# Mutations in a minibinder against an actinomycete FRG domain-containing protein

A phenylalanine on a helix of the target, an FRG domain-containing protein from Actinomycetes, marks a hydrophobic site bordered by charged side chains and loops. A 66-residue minibinder lays two helices across it. Nothing here is assayed: all structures and effects on binding are a model's predictions.

Target sequence: MSNKPLGQIDSVSDLLRHLKTTLGGEVVWYRGQVDSGWSLMPSLARRREWLDAELEMLKRFKQNAYSRLRERPEGEWEWLFLAQHHGVPTRLIDWTENPLMGLYFATERSAAHETVEGKLWLLRPEELNQQTWGDSKILLFGQDGILDDYLPHVVSTKPGASPIAAIASRSFDRIVAQSGTFTVNHKRHTPLEDVHAGDCVESFTIPAYSKEPIRAELEAFGITAASVYPELSNLGSYVKGLY

Starting binder: SEYRLSSAEAMAQLIRQLLRALRDSPGRDPELTRLAREILEIIRGDPRFERDARAIKEVLGIDYER

Predicted complex (target, then binder):
Amino acid sequence: MSNKPLGQIDSVSDLLRHLKTTLGGEVVWYRGQVDSGWSLMPSLARRREWLDAELEMLKRFKQNAYSRLRERPEGEWEWLFLAQHHGVPTRLIDWTENPLMGLYFATERSAAHETVEGKLWLLRPEELNQQTWGDSKILLFGQDGILDDYLPHVVSTKPGASPIAAIASRSFDRIVAQSGTFTVNHKRHTPLEDVHAGDCVESFTIPAYSKEPIRAELEAFGITAASVYPELSNLGSYVKGLY
Amino acid sequence: SEYRLSSAEAMAQLIRQLLRALRDSPGRDPELTRLAREILEIIRGDPRFERDARAIKEVLGIDYER
Repeated sequence: MSNKPLGQIDSVSDLLRHLKTTLGGEVVWYRGQVDSGWSLMPSLARRREWLDAELEMLKRFKQNAYSRLRERPEGEWEWLFLAQHHGVPTRLIDWTENPLMGLYFATERSAAHETVEGKLWLLRPEELNQQTWGDSKILLFGQDGILDDYLPHVVSTKPGASPIAAIASRSFDRIVAQSGTFTVNHKRHTPLEDVHAGDCVESFTIPAYSKEPIRAELEAFGITAASVYPELSNLGSYVKGLY
Repeated sequence: SEYRLSSAEAMAQLIRQLLRALRDSPGRDPELTRLAREILEIIRGDPRFERDARAIKEVLGIDYER
């Protein structure tokens, strides 16, 4: 059963208008996707080849990363964050607490998706955890032991477990200089919009024709590729070289 | 505390990002000015954002009584 979108967003103002009617004391995380037809799934689950190669990809990443690291990751979660950050498909879905960043990713320029409707997902991470495990606490990777069952190499005692919301904080910042909010899927990858009957997520659609105007608004806010991908400060030269 | 914001707090932070962008804009970016006016209308009369609304009016040079 898929979630029906709450409405349509044509501008930053539309987004804020919708959010104002629902604002309160609850935590909400945002994820933008350039194609509204994409399931809310981690990149690992988007190709069978990647699913089958999860452990091998991580092993190969580690083997090739050791000589390139300023600081060595401490434990398997930090390796997983580093891998995710560098584009290895993993069981992690990236979220943001900033709705404008979510809107950036829903409208990010892509030749393949300029004529396609985008989507902005809203997650209530405390509700997800309450329904998954019976405790609304947003967990800390590397500190809350329940998360260890979600590590790719662990033989799980609960093979049908639902996704869980967690954060990587100071240890992730040390390695990647970026904190992160994630959901982590278990071994069985159900689209998050179908998890717990879709009770934990909501969405808005972004018409294709609105993407360019929204990007202009975000740029005025200072939200650009350079600000979103700060270690890509050299991107200007590279991107210019492609055009 | 160090990892989570309420949705109201997140919105307040976005408004402060706008204010910084407005103050840093030489000659005032028309897109920022338009967005600031729209956001002001969205938060108008909401006690959660009264200080933020006042700050936007101040940067834009608008009469507080509107």

That phenylalanine is target F221. Each variant mutates the running best, initially the starting binder.

## E38->S

Binder E38, in helix 2, hydrogen-bonds to target S13. Compared with the running best, E38->S produces looser predicted binding. Serine only grazes S13, probably too short to keep the bond.

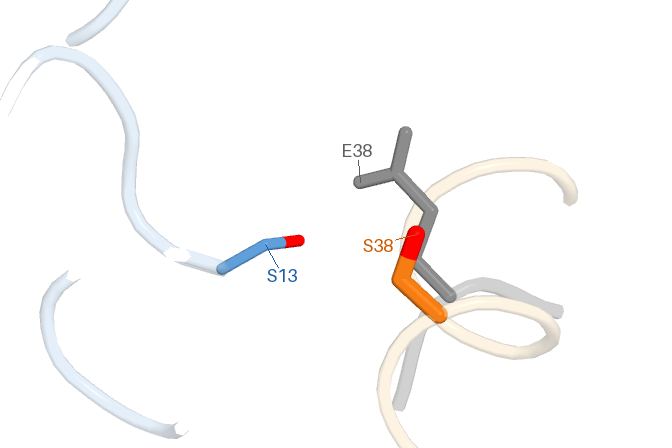
E38->S beside target S13, with the old side chain gray, the new one orange and target residues blue. Here and below, any dashes link polar atoms that lie close in one sampled model; only those that persist from model to model count as bonds in the text.

## L35->D

Binder L35, in helix 2, rests against target V12, E217 and F221. The prediction for L35->D is that binding is down. Aspartate bonds to the target's S13 backbone, but placing a charge in a hydrophobic patch near the acidic E217 likely costs more.

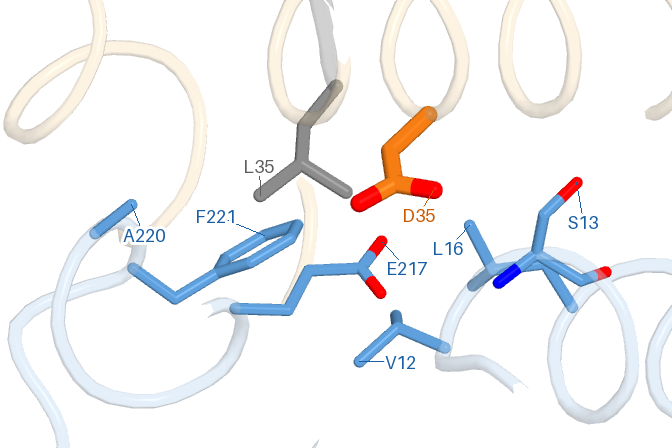
L35->D among target V12, S13, L16, E217 and F221.

## E31->I

Binder E31, in helix 2, touches target A220 and the like-charged E217. Following E31->I, the binder is expected to hold the target more tightly. Isoleucine covers target A216, E217 and A220, plausibly trading repulsion for nonpolar contact. This variant becomes the running best.

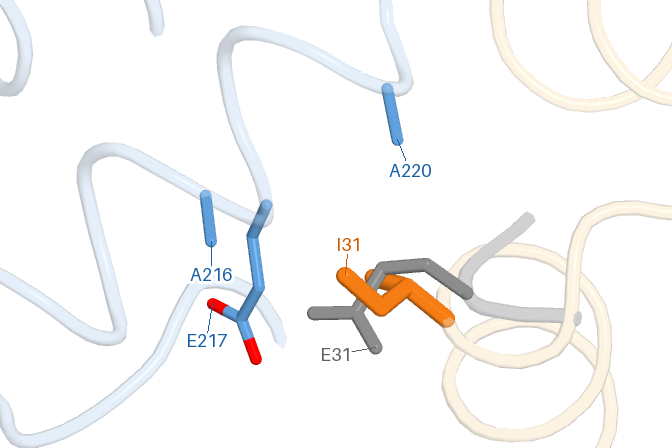
E31->I with target A216, E217 and A220.

## Y3->F, R34->F and R48->G

Binder Y3 contacts target I167 and T181 and makes backbone hydrogen bonds to W29 and E97. Binder R34 pairs with target E217, while loop residue R48 brushes target K20. Together, Y3->F, R34->F and R48->G seem to hurt modelled binding badly. F3 touches target I167 and S179 without those bonds, and F34 and G48 find no lasting partner. The lost salt bridge may matter, but no mutation is isolated.

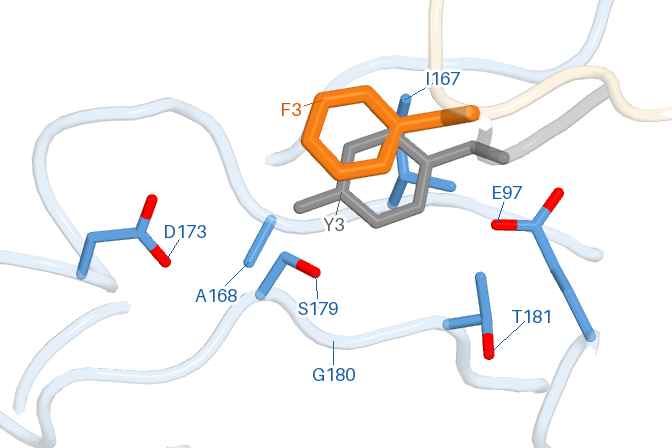
Y3->F with target residues including E97, I167, S179 and T181.

## E38->Y

Binder E38 still hydrogen-bonds to target S13. E38->Y produces much looser predicted binding than the running best. Tyrosine reaches target L16 and bonds to R17 but, like serine, gives up the S13 bond, suggesting that glutamate's fit matters here.

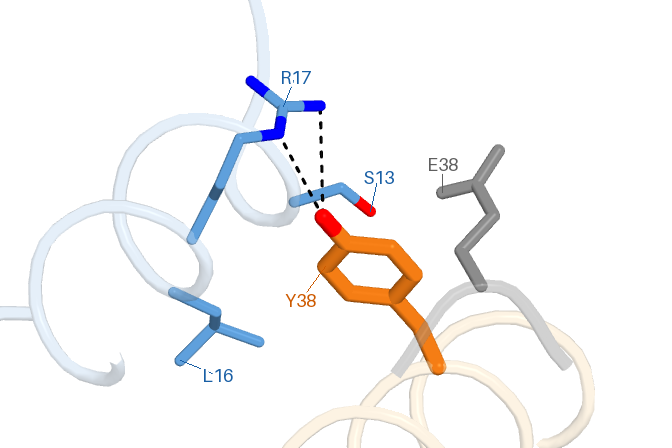
E38->Y with target S13, L16 and R17.

## R4->W

Binder R4, in the N-terminal loop, forms a salt bridge with target E126. For R4->W, computed binding is flat. Tryptophan lies against target V27, I138 and I167, perhaps offsetting the lost bridge, and is not kept.

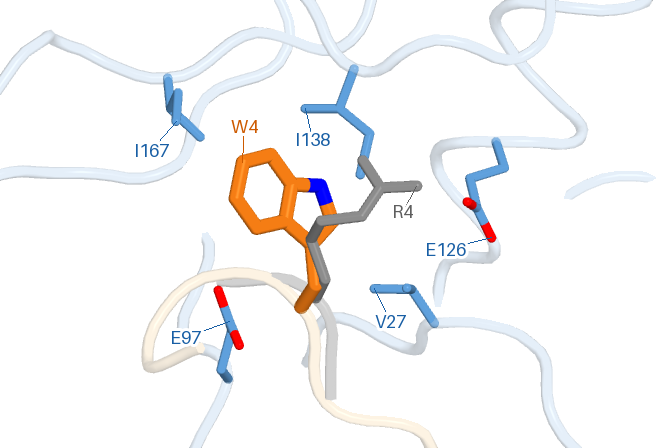
R4->W with target V27, E126, I138 and I167.

## R4->K

Binder R4 again starts paired with target E126. Following R4->K, the binder is predicted to bind about as tightly as the running best. Lysine leaves E126 for target V27, so the bridge appears dispensable. The running best is unchanged.

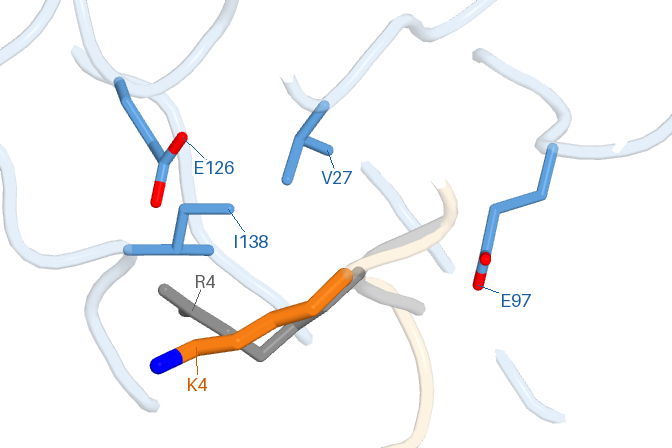
R4->K with target V27, E97, E126 and I138.

## I31->L

Binder I31 sits on target A216, E217 and A220. I31->L seems neutral for modelled binding. Leucine meets the same residues, suggesting that either aliphatic shape serves; I31 stays.

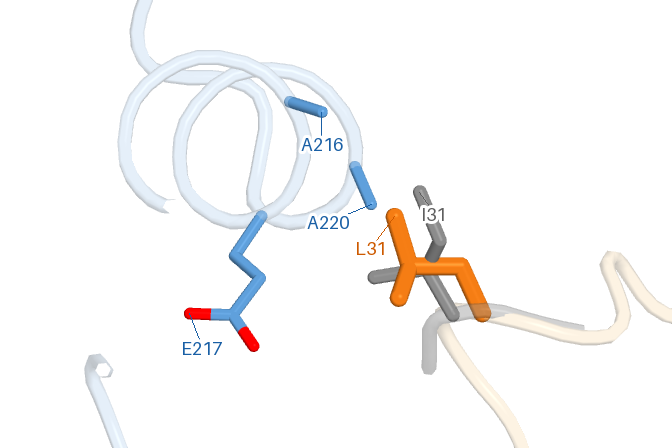
I31->L with target A216, E217 and A220.

## M11->E

Binder M11, in helix 1, lies along target L16, L19 and K20. Against the running best, M11->E produces tighter predicted binding. Glutamate keeps those contacts and adds a salt bridge to K20, the likely source of the gain. The mutation is carried forward.

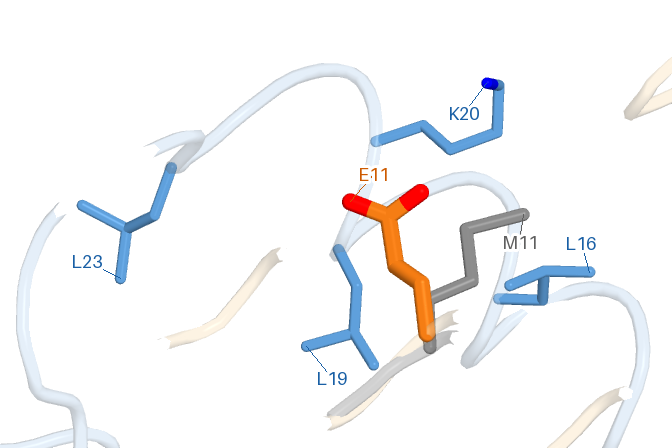
M11->E with target L16, L19, K20 and L23.

## E2->K

Binder E2, in the N-terminal loop, has no stable target partner. The prediction for E2->K is flat binding. Lysine only skims target E97, probably too lightly for the reversed charge to count, and is not adopted.

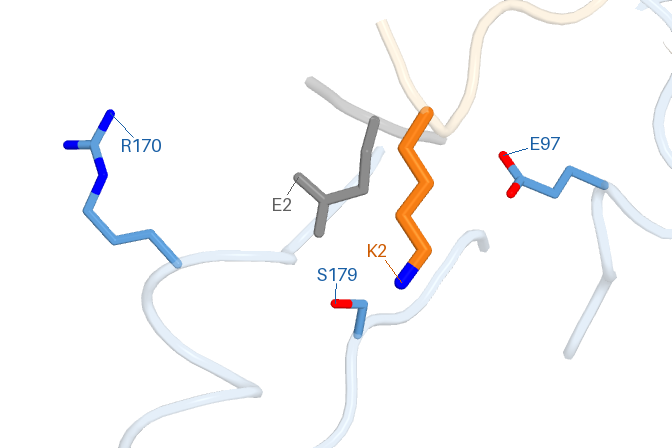
E2->K with target E97, R170 and S179.

## S1->G

Binder S1 grazes target I167. After S1->G, the binder is expected to match the running best. Glycine makes no lasting contact, but there was apparently little to lose; S1 remains.

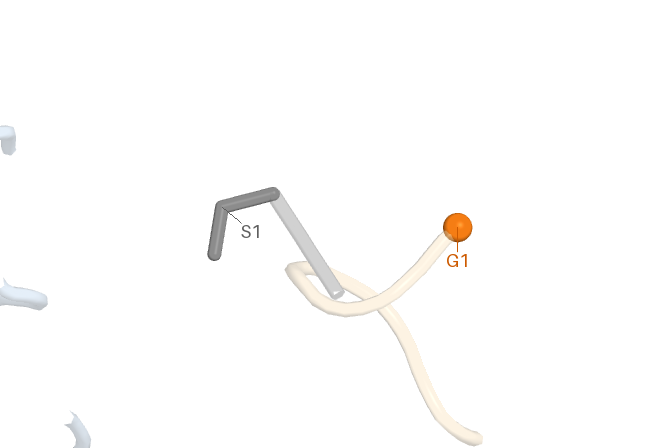
S1->G, with the old binder laid onto the new pose and no target residue near enough to draw.

## R34->Y

Binder R34, in helix 2, forms a salt bridge with target E217. R34->Y seems to hurt computed binding severely. Tyrosine has no steady hold on the target, just as phenylalanine had none, which points to the charge pair as the important feature.

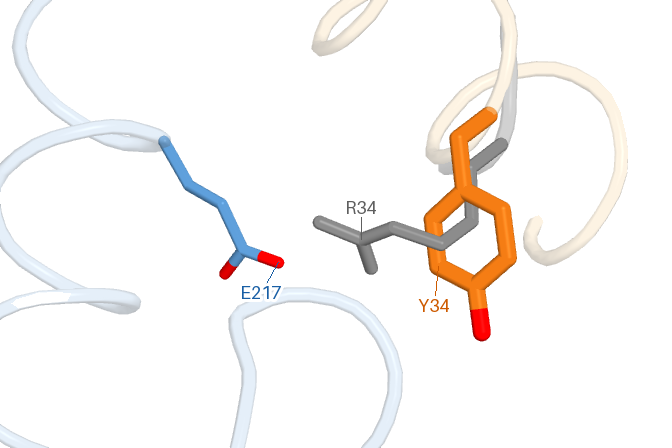
R34->Y beside target E217.

## E2->L

Binder E2 still lacks a regular partner. E2->L produces predicted binding equivalent to the running best. Leucine also stays clear of the target, consistent with a position outside the interface, and is not retained.

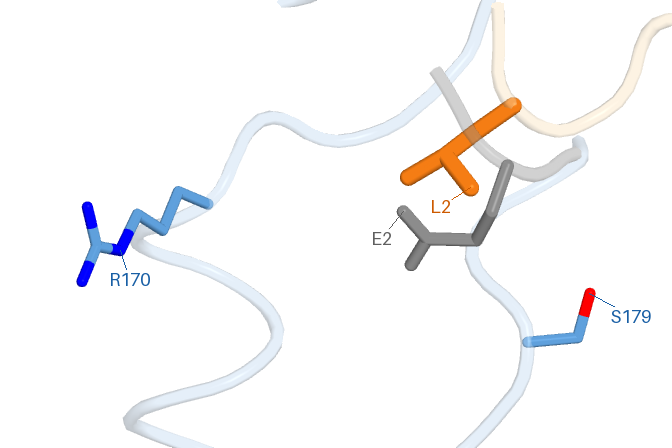
E2->L with target R170 and S179.

## R4->A, S7->P and L35->I

Binder R4 now only brushes target V27 and E97. Binder S7, at the start of helix 1, touches target L23 and shares a backbone hydrogen bond with E26; binder L35 contacts target E217 and F221. For R4->A, S7->P and L35->I together, predicted binding is up.

A4 rests on target V27, P7 nestles among target L19, L23, G24 and V28, and I35 keeps leucine's partners. Proline often suits a helix's first turn, and its wider contact may help, although no variant separates these mutations. All three enter the running best.

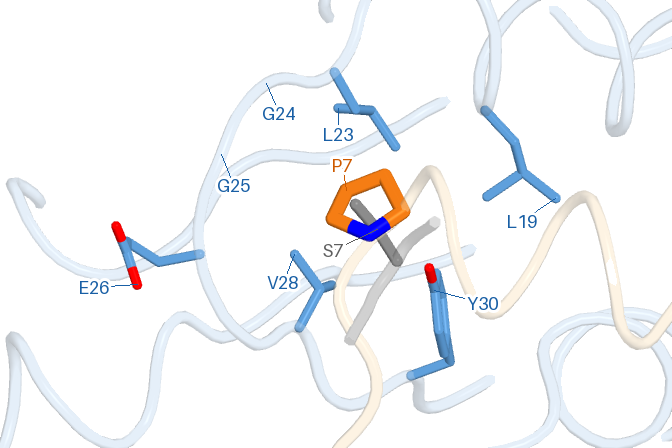
S7->P with target residues including L19, L23, G24, E26 and V28.

## S6->T

Binder S6, just before helix 1, skims target G25, E26 and V27. Following S6->T, the binder is expected to bind about as tightly as before. Threonine settles against G25, seemingly too small a gain to register, and is not kept.

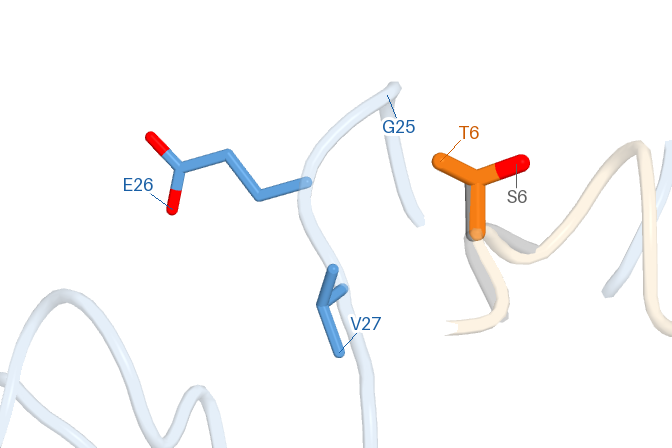
S6->T with target G25, E26 and V27.

## S6->T, A8->I and I39->V

Binder S6 skims the same loop, A8 in helix 1 grazes target L19, and I39 in helix 2 contacts target L16. The set S6->T, A8->I and I39->V seems neutral for modelled binding. T6 meets target G25 and E26, while I8 and V39 repeat the old contacts. The effects may be small or may cancel; none is carried forward.

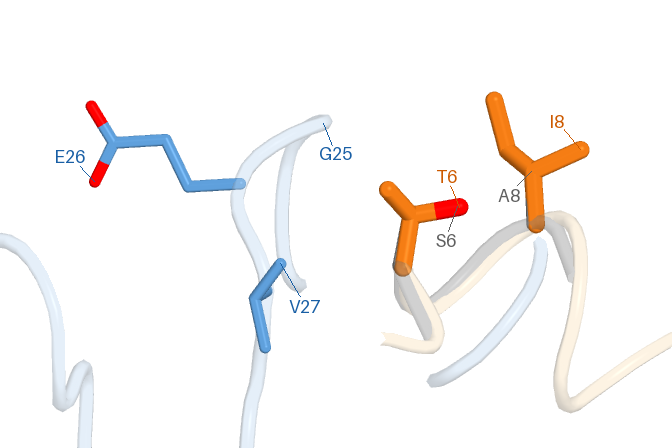
S6->T and A8->I with target G25, E26 and V27.

## A10->R

Binder A10, in helix 1, fits against target L19 and P99. A10->R produces far looser predicted binding than the running best. Arginine bonds to the target's E97 backbone, but binder L5 loses its backbone bond to target V28, and binder P7 leaves target L19 and G24. The added bulk probably displaces this segment.

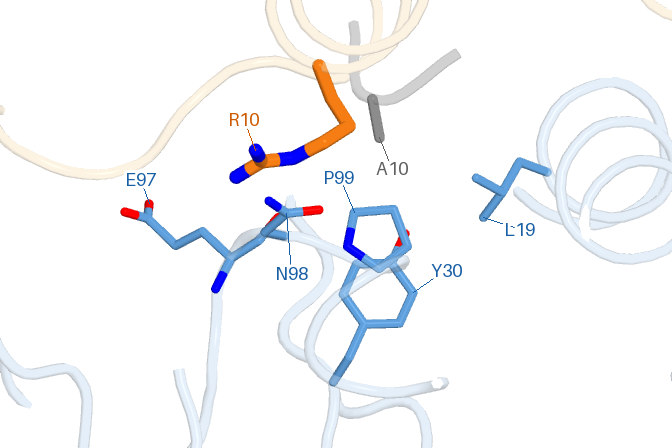
A10->R with target L19, Y30, E97, N98 and P99.

## E11->D

Binder E11 lies on target L16 and pairs with target K20. For E11->D, computed binding is sharply down. Aspartate holds neither partner, and binder L5 and P7 also lose contacts. With the same charge but one methylene fewer, it likely lacks the reach.

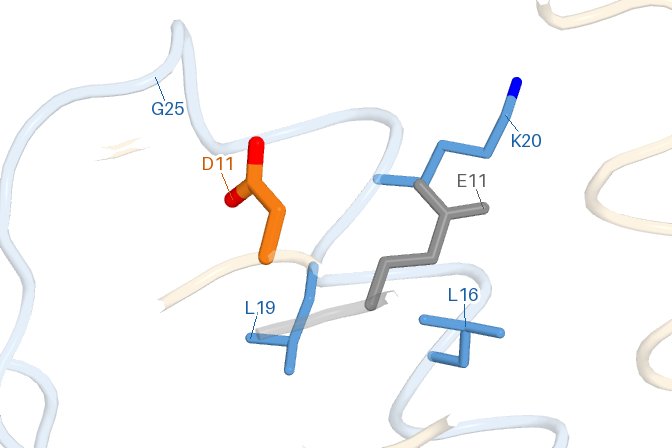
E11->D with target L16, L19, K20 and G25.

## The design with R4->A, S7->P, M11->E, E31->I and L35->I

The overall best carries these five mutations and is predicted to bind far better than the start, with a confidently modelled interface.

Final binder: SEYALSPAEAEAQLIRQLLRALRDSPGRDPILTRIAREILEIIRGDPRFERDARAIKEVLGIDYER

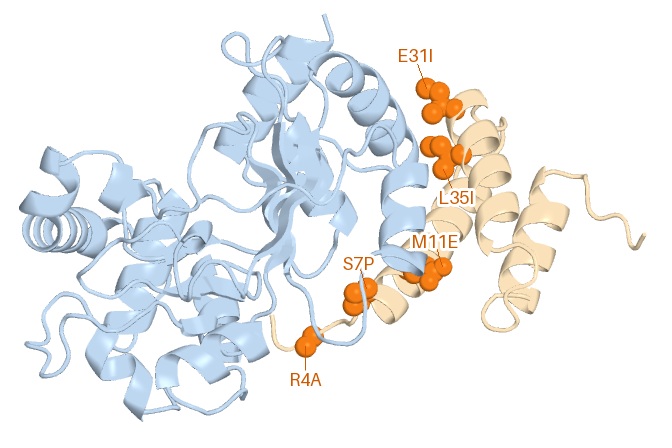
The final complex, with the target pale blue, the binder pale orange and side chains that differ from the start as orange spheres.

The predictions favor a hydrophobic binder face over target L16 and F221, including binder L14, L18 and L32, which are never varied. They prefer isoleucine or leucine at binder position 31 and an aliphatic residue at 35; acids at these positions, near target E217, fare worse. Alanine suits position 10, and proline fits at 7, though its separate contribution is unknown.

Around this core, the predictions favor long polar side chains on the binder: E11 for target K20, R34 for target E217 and E38 for target S13. Binder positions 1, 2, 4 and 6 tolerate the mutations tried. The changes to avoid are shortening E11 or E38, placing aromatic rings at 34 or 38, and crowding position 10 with a residue as large as arginine.